A methionine on a helix of the phosphate regulon transcriptional regulatory protein PhoB lies between two helices of an 87-residue minibinder. Around it, the target offers a mixture of nonpolar side chains, loop backbone and a glutamate.

Target sequence: MIYVLEDDRNIRDLVVYSLNSVGLNARGFELPSEFRKAVENELPELVLLDIMLPEEDGVAVLRRLRGREVTRDIPVIMLTALGDEFDKVRGLDAGADDYVSKPFGMMELLARVRARLRRRSEPVPLLSRMGPLELDRERHEVRVNGSPVALTRKEYELLRLLMDHPRAAFDRDQLLERVWGYDYAGETRTVDVHVRTLRQKLGEAASCIETVRGVGYRLAAEWSPGGLRHEDGPSPEQKRTDTDTSGGRPAGA

Starting binder: SDEEEYRRLMRELERFVAESNAKFIRMVDDKNELVARSPGGENAEEIERMAEEIEEFAEDFLVRNPEMKAEVERALRRMRRERARNQ

The two are predicted to dock like this:
């Protein structure tokens, strides 16, 4: 159960509805006193906590949670006003796990909630790593330098496929079949577009995806650290035609 | 003025967030309704497409939202500096 302590009814109702709609059970509380009573009856698995509350400051609520053994380890995400660095620092110093500034999008909030529900106390046996890149197959999560990277399902499956077969190169038809399905009617260019977008999102880890000229894509044998910019995605402008003449040698052979 | 620019950018952010939240909720509700109408696993391809659209929408939001917030924060800092100079 996720507890949402927020005195604004519109924000509270939106957050609770949205969490429930994606299968994350949530309850809303207007007042710190109501929240405290609920915690005495049933511990939440995560708390969304507004700093600006009636009765008492949200940082005070957080300090109380951190001061008790039974609630000390419950993940807490603070809801703060945009540009209020003082409140953000106070919340983090008091032991908040994360913050979200208002106004916030539900997709932003959900991403942070899901990241915090994944506990670090349990080993993750299906974790793959290459340099700064981490893939968690159990959670379907990707991280770069410890930070979550939001991938589409196709981008995730593309990366997972390469990391599951680190020495294999996949051509574009294989990638279409394995990631989009054997009945996908789209063009192989879809693969190149997704690789480009995936590389952009991976940032420093972009070089983990290697273009194999004349073949397709694979996981690189090793990651190249330090200031190295990744190559652009596949080279769609790289034409293989126009180099052949009737008296010349085939360039591609 | 710096205060007018901050207010304008804040309203743009507020509108963007509100519209994005409404669209996200509608997309999720539509998918959940189709799932509920498909207890035998029918409509799997359409449900998958809906899930992909939701994730693509979320991806776009997660790129644009921080940029807009940073722009608002920069405008806020300019306004605060202007007020400090006028003290």
């Amino acid at each position: 159960m996720i507890y949402v302590l927020e005195d604004d009814r519109n924000i509270r109702d939106l957050v609770v509805y949205s969490l429930n709609s994606v299968g994350l059970n949530a309850r809303g509380f207007e007042l710190p006193s109501e929240f405290r009573k609920a915690v005495e009856n049933e511990l939440p698995e995560l708390v969304l906590l507004d700093i600006m509350l009636p009765e008492e400051d949200g940082v005070a609520v957080l300090r109380r949670l951190r001061g008790r053994e039974v609630t000390r380890d419950i993940p807490v995400i603070m809801l703060t006003a945009l540009g209020d660095e003082f409140d953000k620092v106070r919340g983090l110093d008091a032991g908040a796990d994360d913050y979200v500034s208002k106004p916030f999008g539900m997709m932003e909030l959900l991403a942070r909630v899901r990241a915090r529900l994944r506990r670090r106390s349990e080993p993750v046996p299906l974790l793959s790593r290459m340099g700064p890149l981490e893939l968690d197959r159990e959670r379907h999560e990707v991280r770069v330098n410890g930070s979550p990277v939001a991938l589409t399902r196709k981008e995730y499956e593309l990366l997972r496929l390469l990391m599951d077969h680190p020495r294999a190169a996949f051509d574009r038809d294989q990638l279409l079949e394995r990631v989009w399905g054997y009945d996908y009617a789209g063009e192989t260019r879809t693969v190149d577009v997704h690789v480009r977008t995936l590389r952009q999102k991976l940032g420093e880890a972009a070089s983990c995806i290697e273009t194999v000229r004349g073949v397709g894509y694979r996981l690189a044998a090793e990651w190249s650290p330090g200031g190295l910019r990744h190559e652009d995605g596949p080279s769609p402008e790289q034409k293989r035609t126009d180099t052949d003449t009737s008296g010349g040698r085939p360039a591609g052979a | 003025s710096d205060e007018e620019e901050y207010r304008r950018l804040m309203r743009e952010l507020e509108r963007f967030v509100a519209e994005s939240n409404a669209k996200f909720i509608r997309m999720v509700d539509d998918k959940n309704e189709l799932v509920a109408r498909s207890p035998g696993g029918e409509n799997a391809e359409e449900i998958e497409r809906m899930a992909e659209e939701i994730e693509e929408f979320a991806e776009d939001f997660l790129v644009r939202n921080p940029e807009m917030k940073a722009e608002v924060e920069r405008a806020l800092r300019r306004m605060r500096r202007e007020r400090a100079r006028n003290q």

All structures and outcomes here are computed, with each mutation's effect judged from a modelled interface and never measured. Mutations are always in the binder. Each variant is built on and compared with the baseline, the best design so far.

Problem: Binder Glu55 has no stable target contact, while Asn65 hydrogen-bonds to target Glu108. What does p.Glu55Leu/p.Asn65Phe do?

Solution: Predicted affinity is much lower. Leu55 stays off the target, and Phe65 rests against Glu108 but cannot hydrogen-bond to it. Binder Lys69 also loses its hydrogen bonds to target Ser101 and Pro103, so the ring may disturb a wider polar network.

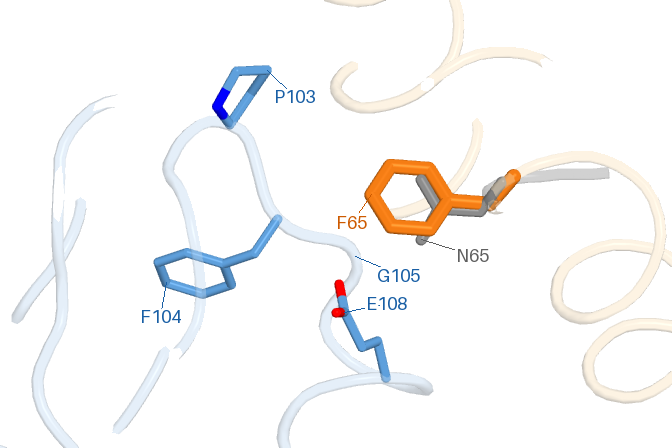
Close-up of p.Asn65Phe near target Pro103, Gly105 and Glu108, with the old side chain gray, the new one orange and target residues blue. Dashes in these pictures mark polar contacts in a single prediction; only those that persist from model to model count as bonds in the text.

Problem: Binder Asn21 hydrogen-bonds to the backbone of target Phe104 and Met106, and Glu52 lacks a lasting contact. How does p.Asn21Thr/p.Glu52Leu fare?

Solution: The pair is predicted to be strongly deleterious, and no reliable complex emerges. Threonine is shorter and lacks the amide that both donates and accepts hydrogen bonds, a plausible cause, although Leu52 may contribute.

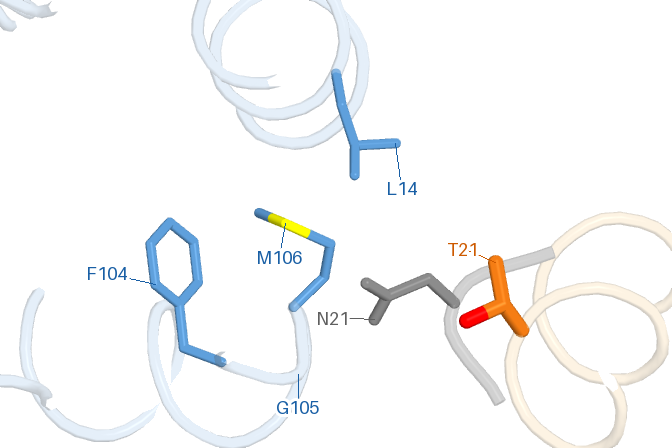
p.Asn21Thr, placed on the baseline's pose, near target Leu14, Phe104 and Met106.

Problem: Binder Val17 lies against target Pro103 and Phe104, and Ile25 against target Leu14 and Tyr17. What follows from p.Val17Ile/p.Ile25Leu?

Solution: Predicted affinity is higher, and this variant becomes the baseline. Ile17 keeps the same partners with an extra carbon, while Leu25 meets target Tyr17 and Ser18. Binder Val28 gains target Val22, though binder Asn21 loses its bond to target Phe104 and binder Phe24 leaves target Met106. A snugger nonpolar fit is likely, but neither mutation can be credited alone.

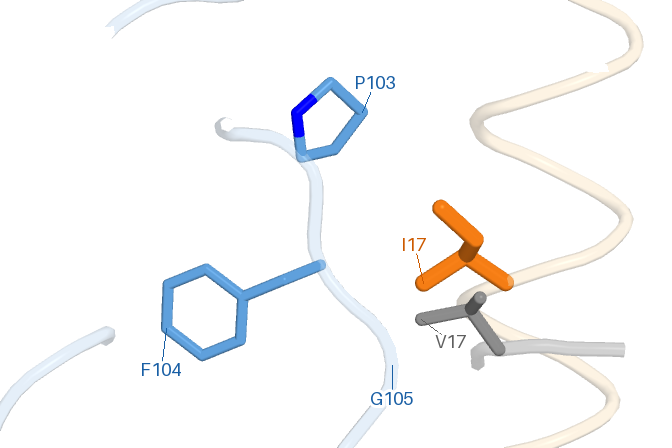
p.Val17Ile beside target Pro103, Phe104 and Gly105.

Problem: Binder Glu73 rests on target Leu82, and Leu76 grazes target Leu82 and Gly83. What is the effect of p.Glu73Lys/p.Leu76Thr?

Solution: It is predicted to weaken binding. Lys73 keeps Leu82 and forms a salt bridge with target Glu177, but also approaches target Lys88, while Thr76 loses touch. Charge repulsion and lost nonpolar cover may outweigh the new ion pair.

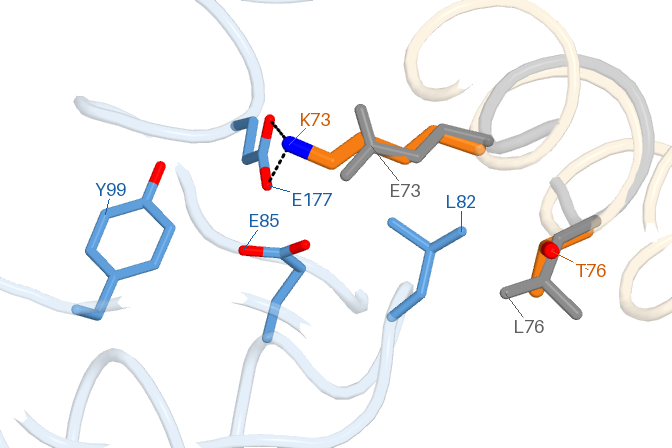
p.Glu73Lys/p.Leu76Thr with target Leu82, Glu85, Tyr99 and Glu177.

Problem: Binder Leu13 covers target Pro103, whereas Ile47 makes no consistent contact. What happens with p.Leu13Ala/p.Ile47Ser?

Solution: Predicted affinity falls sharply, and the binder's placement becomes uncertain. Alanine probably leaves the proline uncovered, and serine could loosen the binder's own fold.

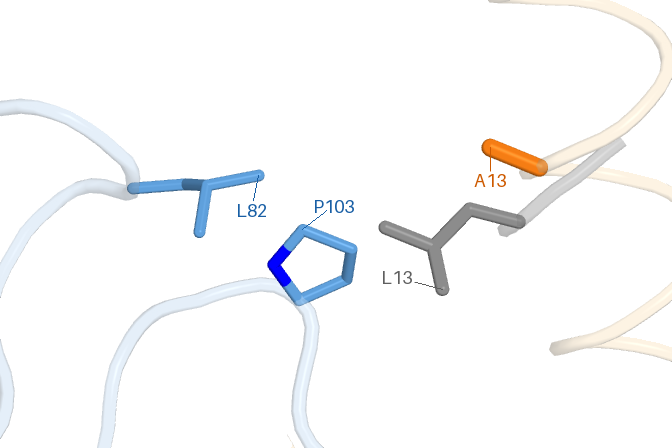
p.Leu13Ala, placed on the baseline's pose, near target Leu82 and Pro103.

Problem: Binder Phe57 leans on target Met107, and Glu59 has no regular partner on the target. How does p.Phe57Tyr/p.Glu59Ala compare?

Solution: This variant is predicted to weaken binding greatly and yields no trustworthy pose. Burying a hydroxyl beside methionine could be costly, but there are no contacts to confirm that explanation.

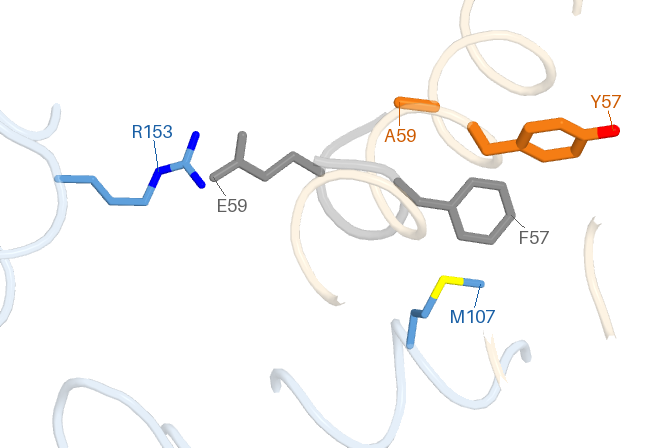
p.Phe57Tyr/p.Glu59Ala, placed on the baseline's pose, with target Met107 and Arg153.

Problem: Binder Ile17 sits on target Pro103 and Phe104, and Glu73 on target Leu82. What does p.Ile17Phe/p.Glu73Arg bring?

Solution: Predicted affinity is far lower. Phe17 extends to target Gly105, and Arg73 trades Leu82 for a hydrogen bond to target Ser101. The binder shifts, and its Lys69 also leaves Leu82. The larger side chains may prevent close seating against the loops.

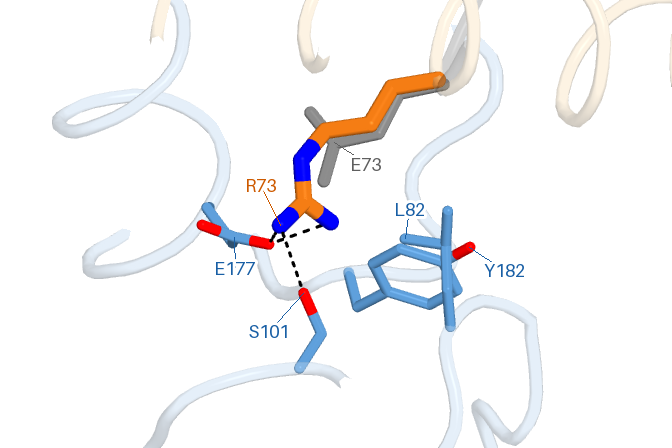
p.Glu73Arg with target Leu82, Ser101, Glu177 and Tyr182.

Problem: Binder Phe24 contacts target Met107 and Leu110, while Arg80 hydrogen-bonds to the backbone of target Gly83. What comes of p.Phe24His/p.Arg80Leu?

Solution: The combination is predicted to be deleterious. In an altered pose, His24 keeps only Met107, and Leu80 has no stable contact. The smaller, more polar ring probably suits this nonpolar patch less well, and the lost hydrogen bond may add to the cost.

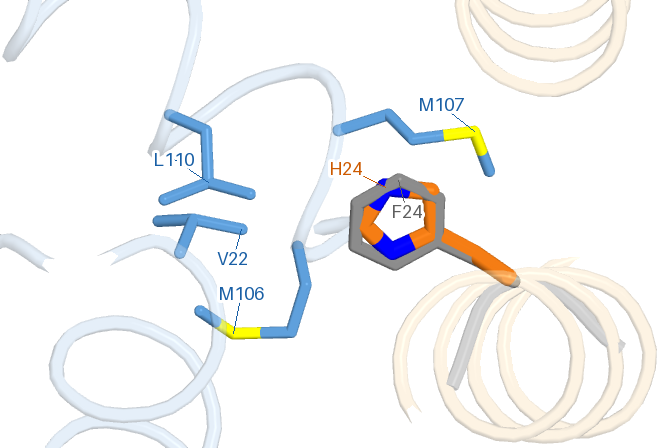
p.Phe24His near target Val22, Met106, Met107 and Leu110.

Problem: Binder Ala58 abuts target Met107, and Leu62 touches target Glu108 and Ala111. How does the complex respond to p.Ala58Arg/p.Leu62Phe?

Solution: Predicted affinity drops steeply. The binder moves, so that Arg58 forms a salt bridge with target Asp13 but lies against the like-charged target Arg9, and Phe62 lands on target Tyr17. Such different partners suggest that the original arrangement cannot hold the added bulk.

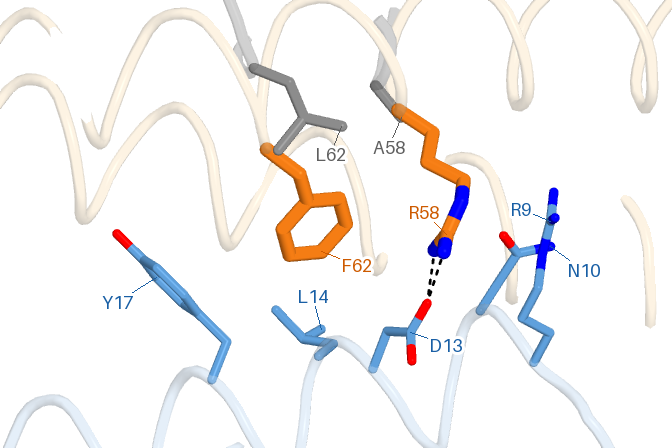
p.Ala58Arg/p.Leu62Phe with target Arg9, Asp13 and Tyr17.

Problem: Binder Phe61 spans target Gly105, Met107 and Glu108, and Glu73 touches target Leu82. What is expected of p.Phe61Arg/p.Glu73His?

Solution: It is predicted to be highly deleterious. Arg61 retains only Met107, and His73 merely brushes target Gly83 and Glu85. Binder Asn65 loses its bond to target Glu108, and binder Lys69 leaves Leu82. A flexible, charged chain is probably a poor substitute for the flat ring at 61.

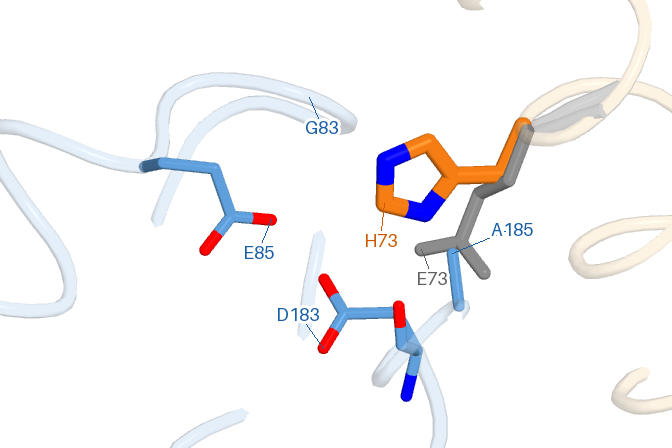
p.Glu73His with target Gly83, Glu85, Asp183 and Ala185.

Problem: Binder Phe61 lies across target Gly105, Met107 and Glu108, and Asn65 hydrogen-bonds to that glutamate. What results from p.Phe61Leu/p.Asn65Arg?

Solution: Binding is predicted to weaken severely, with no dependable pose. Leucine preserves nonpolar character and arginine could in principle pair with glutamate, so shape and length may matter here as much as chemical class.

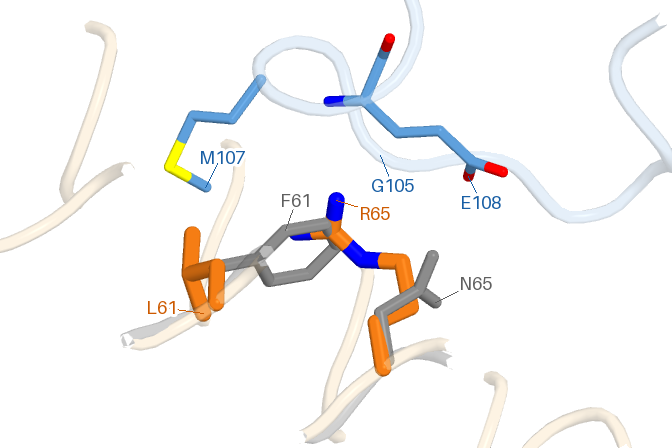
p.Phe61Leu/p.Asn65Arg, placed on the baseline's pose, near target Gly105, Met107 and Glu108.

Problem: Binder Ile17 meets target Pro103 and Phe104, and Ser20 only skims target Met107. Where does p.Ile17Met/p.Ser20Tyr lead?

Solution: Predicted affinity is much lower. Met17 keeps the same partners, and Tyr20 settles on target Gly105 and Met107, but binder Phe57 and Phe61 both lose Met107. The tyrosine seems to compete for space those rings already use.

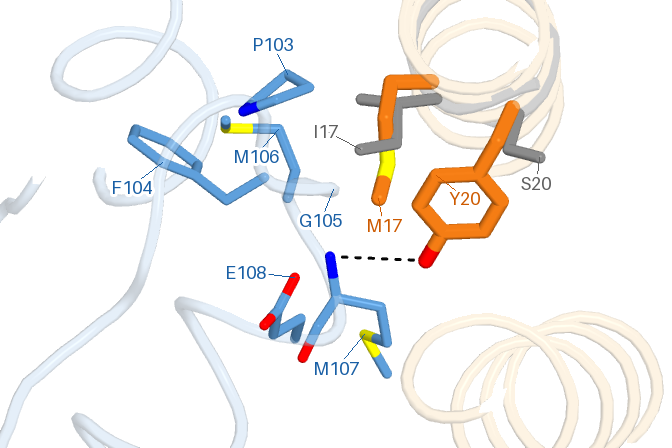
p.Ile17Met/p.Ser20Tyr beside the target stretch from Pro103 to Glu108.

Problem: Binder Lys31 has no persistent target contact, while Ala58 sits against target Met107. What does p.Lys31Leu/p.Ala58Phe do?

Solution: The pair is predicted to be very deleterious, and the complex cannot be modelled with confidence. Together with the arginine variant, this suggests little room at 58, although neither replacement is tested alone.

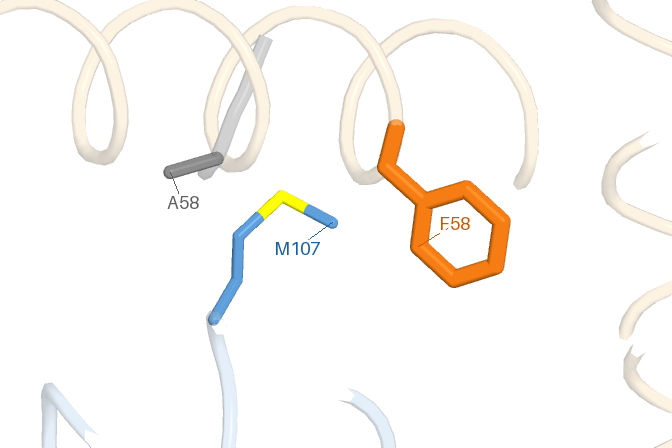
p.Ala58Phe, placed on the baseline's pose, beside target Met107.

Problem: Binder Leu25 rests on target Tyr17 and Ser18, and Ile47 has no firm contact. How does p.Leu25Asp/p.Ile47Val fare?

Solution: It is predicted to weaken binding considerably. Asp25 loses Tyr17 and hardly reaches target Leu14 and Ser18, while Val47 stays off the target. A short, charged side chain probably cannot replace leucine's nonpolar cover.

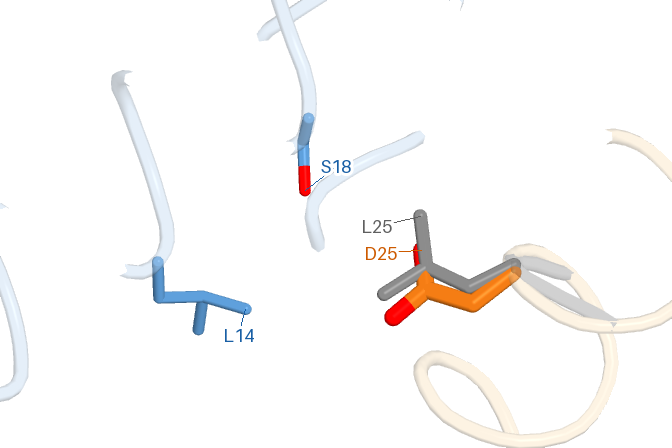
p.Leu25Asp near target Leu14 and Ser18.

Problem: Binder Ser20 lightly touches target Met107, and Glu52 holds no stable contact. What is the effect of p.Ser20Ala/p.Glu52Gln?

Solution: The change is predicted to be neutral, and the baseline stays. Ala20 grazes Met107 as serine does, Gln52 remains unengaged, and binder Phe24 picks up target Met106. Neither the hydroxyl at 20 nor the charge at 52 appears essential.

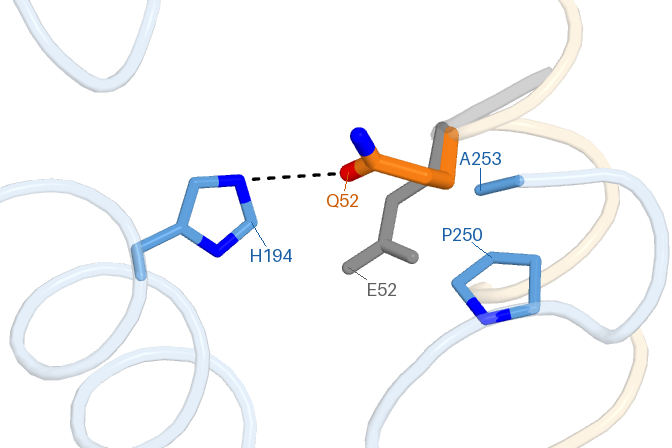
p.Glu52Gln with target His194, Pro250 and Ala253.

Problem: Binder Phe24 touches target Met107 and Leu110, and Asp29 hydrogen-bonds to target Tyr17. What follows from p.Phe24Trp/p.Asp29Leu?

Solution: The pair is predicted to be beneficial and is carried into the baseline. With a shift in pose, Trp24 reaches target Ser18, Val22 and Met106 as well as Met107 and Leu110, and Leu29 lies against Tyr17. Binder Asn21 regains its backbone bond to target Phe104, while binder Leu25 leaves Ser18. The broad indole probably fills the space between the target's helices better, though Leu29 may share the credit.

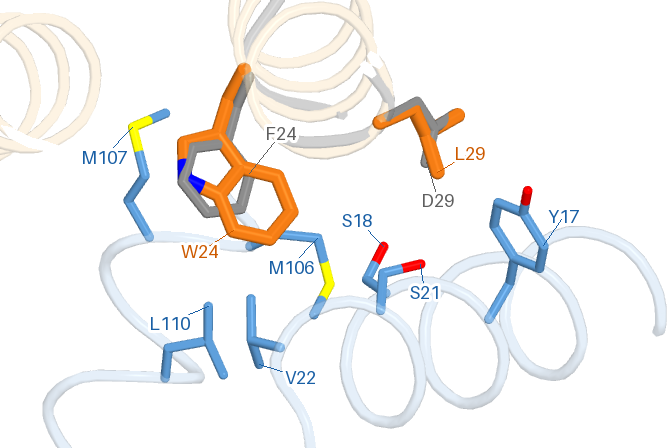
p.Phe24Trp/p.Asp29Leu with target Tyr17, Ser18, Val22, Met106, Met107 and Leu110.

Problem: Binder Trp24 contacts target Ser18, Val22, Met106, Met107 and Leu110, while Arg81 has no steady partner there. What happens with p.Trp24Tyr/p.Arg81Glu?

Solution: Predicted affinity is far lower. The pose changes, Tyr24 holds only Met107 and Leu110, and Glu81 stays off the target. The narrower ring apparently fails to bridge the helices, and its hydroxyl may be unwelcome.

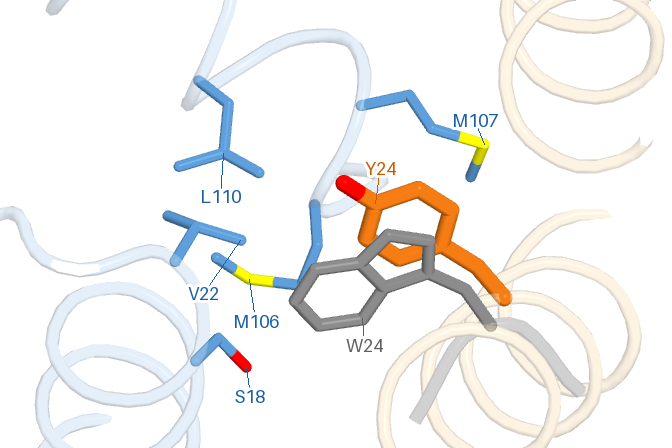
p.Trp24Tyr near target Ser18, Val22, Met106, Met107 and Leu110.

Problem: Binder Trp24 bridges target Ser18 and Val22 to Met106, Met107 and Leu110, and Phe61 covers target Gly105 and Met107. How does p.Trp24Phe/p.Phe61Asp compare?

Solution: It is predicted to weaken binding greatly. The binder shifts, Phe24 misses Ser18 and Val22, and Asp61 keeps only Met107. Binder Leu62 and Asn65 both lose target Glu108. Because earlier baselines accommodate Phe24, much of the cost may come from placing a carboxylate near methionine and glutamate.

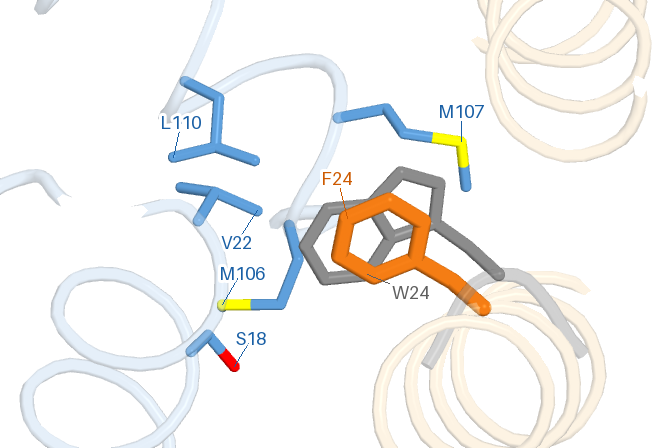
p.Trp24Phe near target Ser18, Val22, Met106, Met107 and Leu110.

The best design overall carries p.Val17Ile/p.Phe24Trp/p.Ile25Leu/p.Asp29Leu. Its predicted affinity is higher than that of the starting binder, and its interface is modelled with confidence.

Final binder: SDEEEYRRLMRELERFIAESNAKWLRMVLDKNELVARSPGGENAEEIERMAEEIEEFAEDFLVRNPEMKAEVERALRRMRRERARNQ

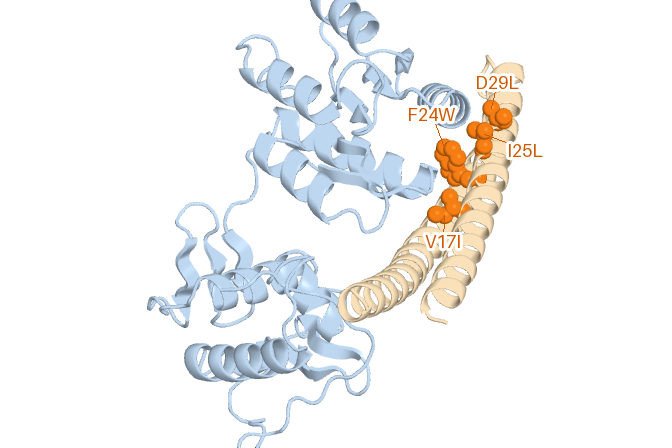
The whole final complex, with the target pale blue, the binder pale orange and side chains that differ from the start as orange spheres.

The predictions favor close nonpolar packing around target Met107, with binder Trp24 reaching across to target Val22, Phe57 and Phe61 on the methionine, and small residues at binder positions 20 and 58. They also favor medium-sized aliphatic side chains nearby: binder Leu13 and Ile17 over target Pro103, and binder Leu25 and Leu29 against target Tyr17.

The favored designs keep their polar anchors as well. Binder Asn21 bonds to the backbone of target Phe104 and Met106, Asn65 to target Glu108, and Arg80 to the backbone of target Gly83. Binder Lys69 links target Ser101, Pro103 and Glu108.

In the binder, the predictions argue against bulk at 20 and 58, side chains longer than isoleucine at 17, smaller or more polar rings at 24, and charge at 25 or 61. Variants replacing Phe57, Phe61, Glu73 or the asparagines at 21 and 65 all fare worse, even when a new salt bridge or hydrogen bond appears. Since every variant pairs two mutations, these preferences at individual positions remain inferences.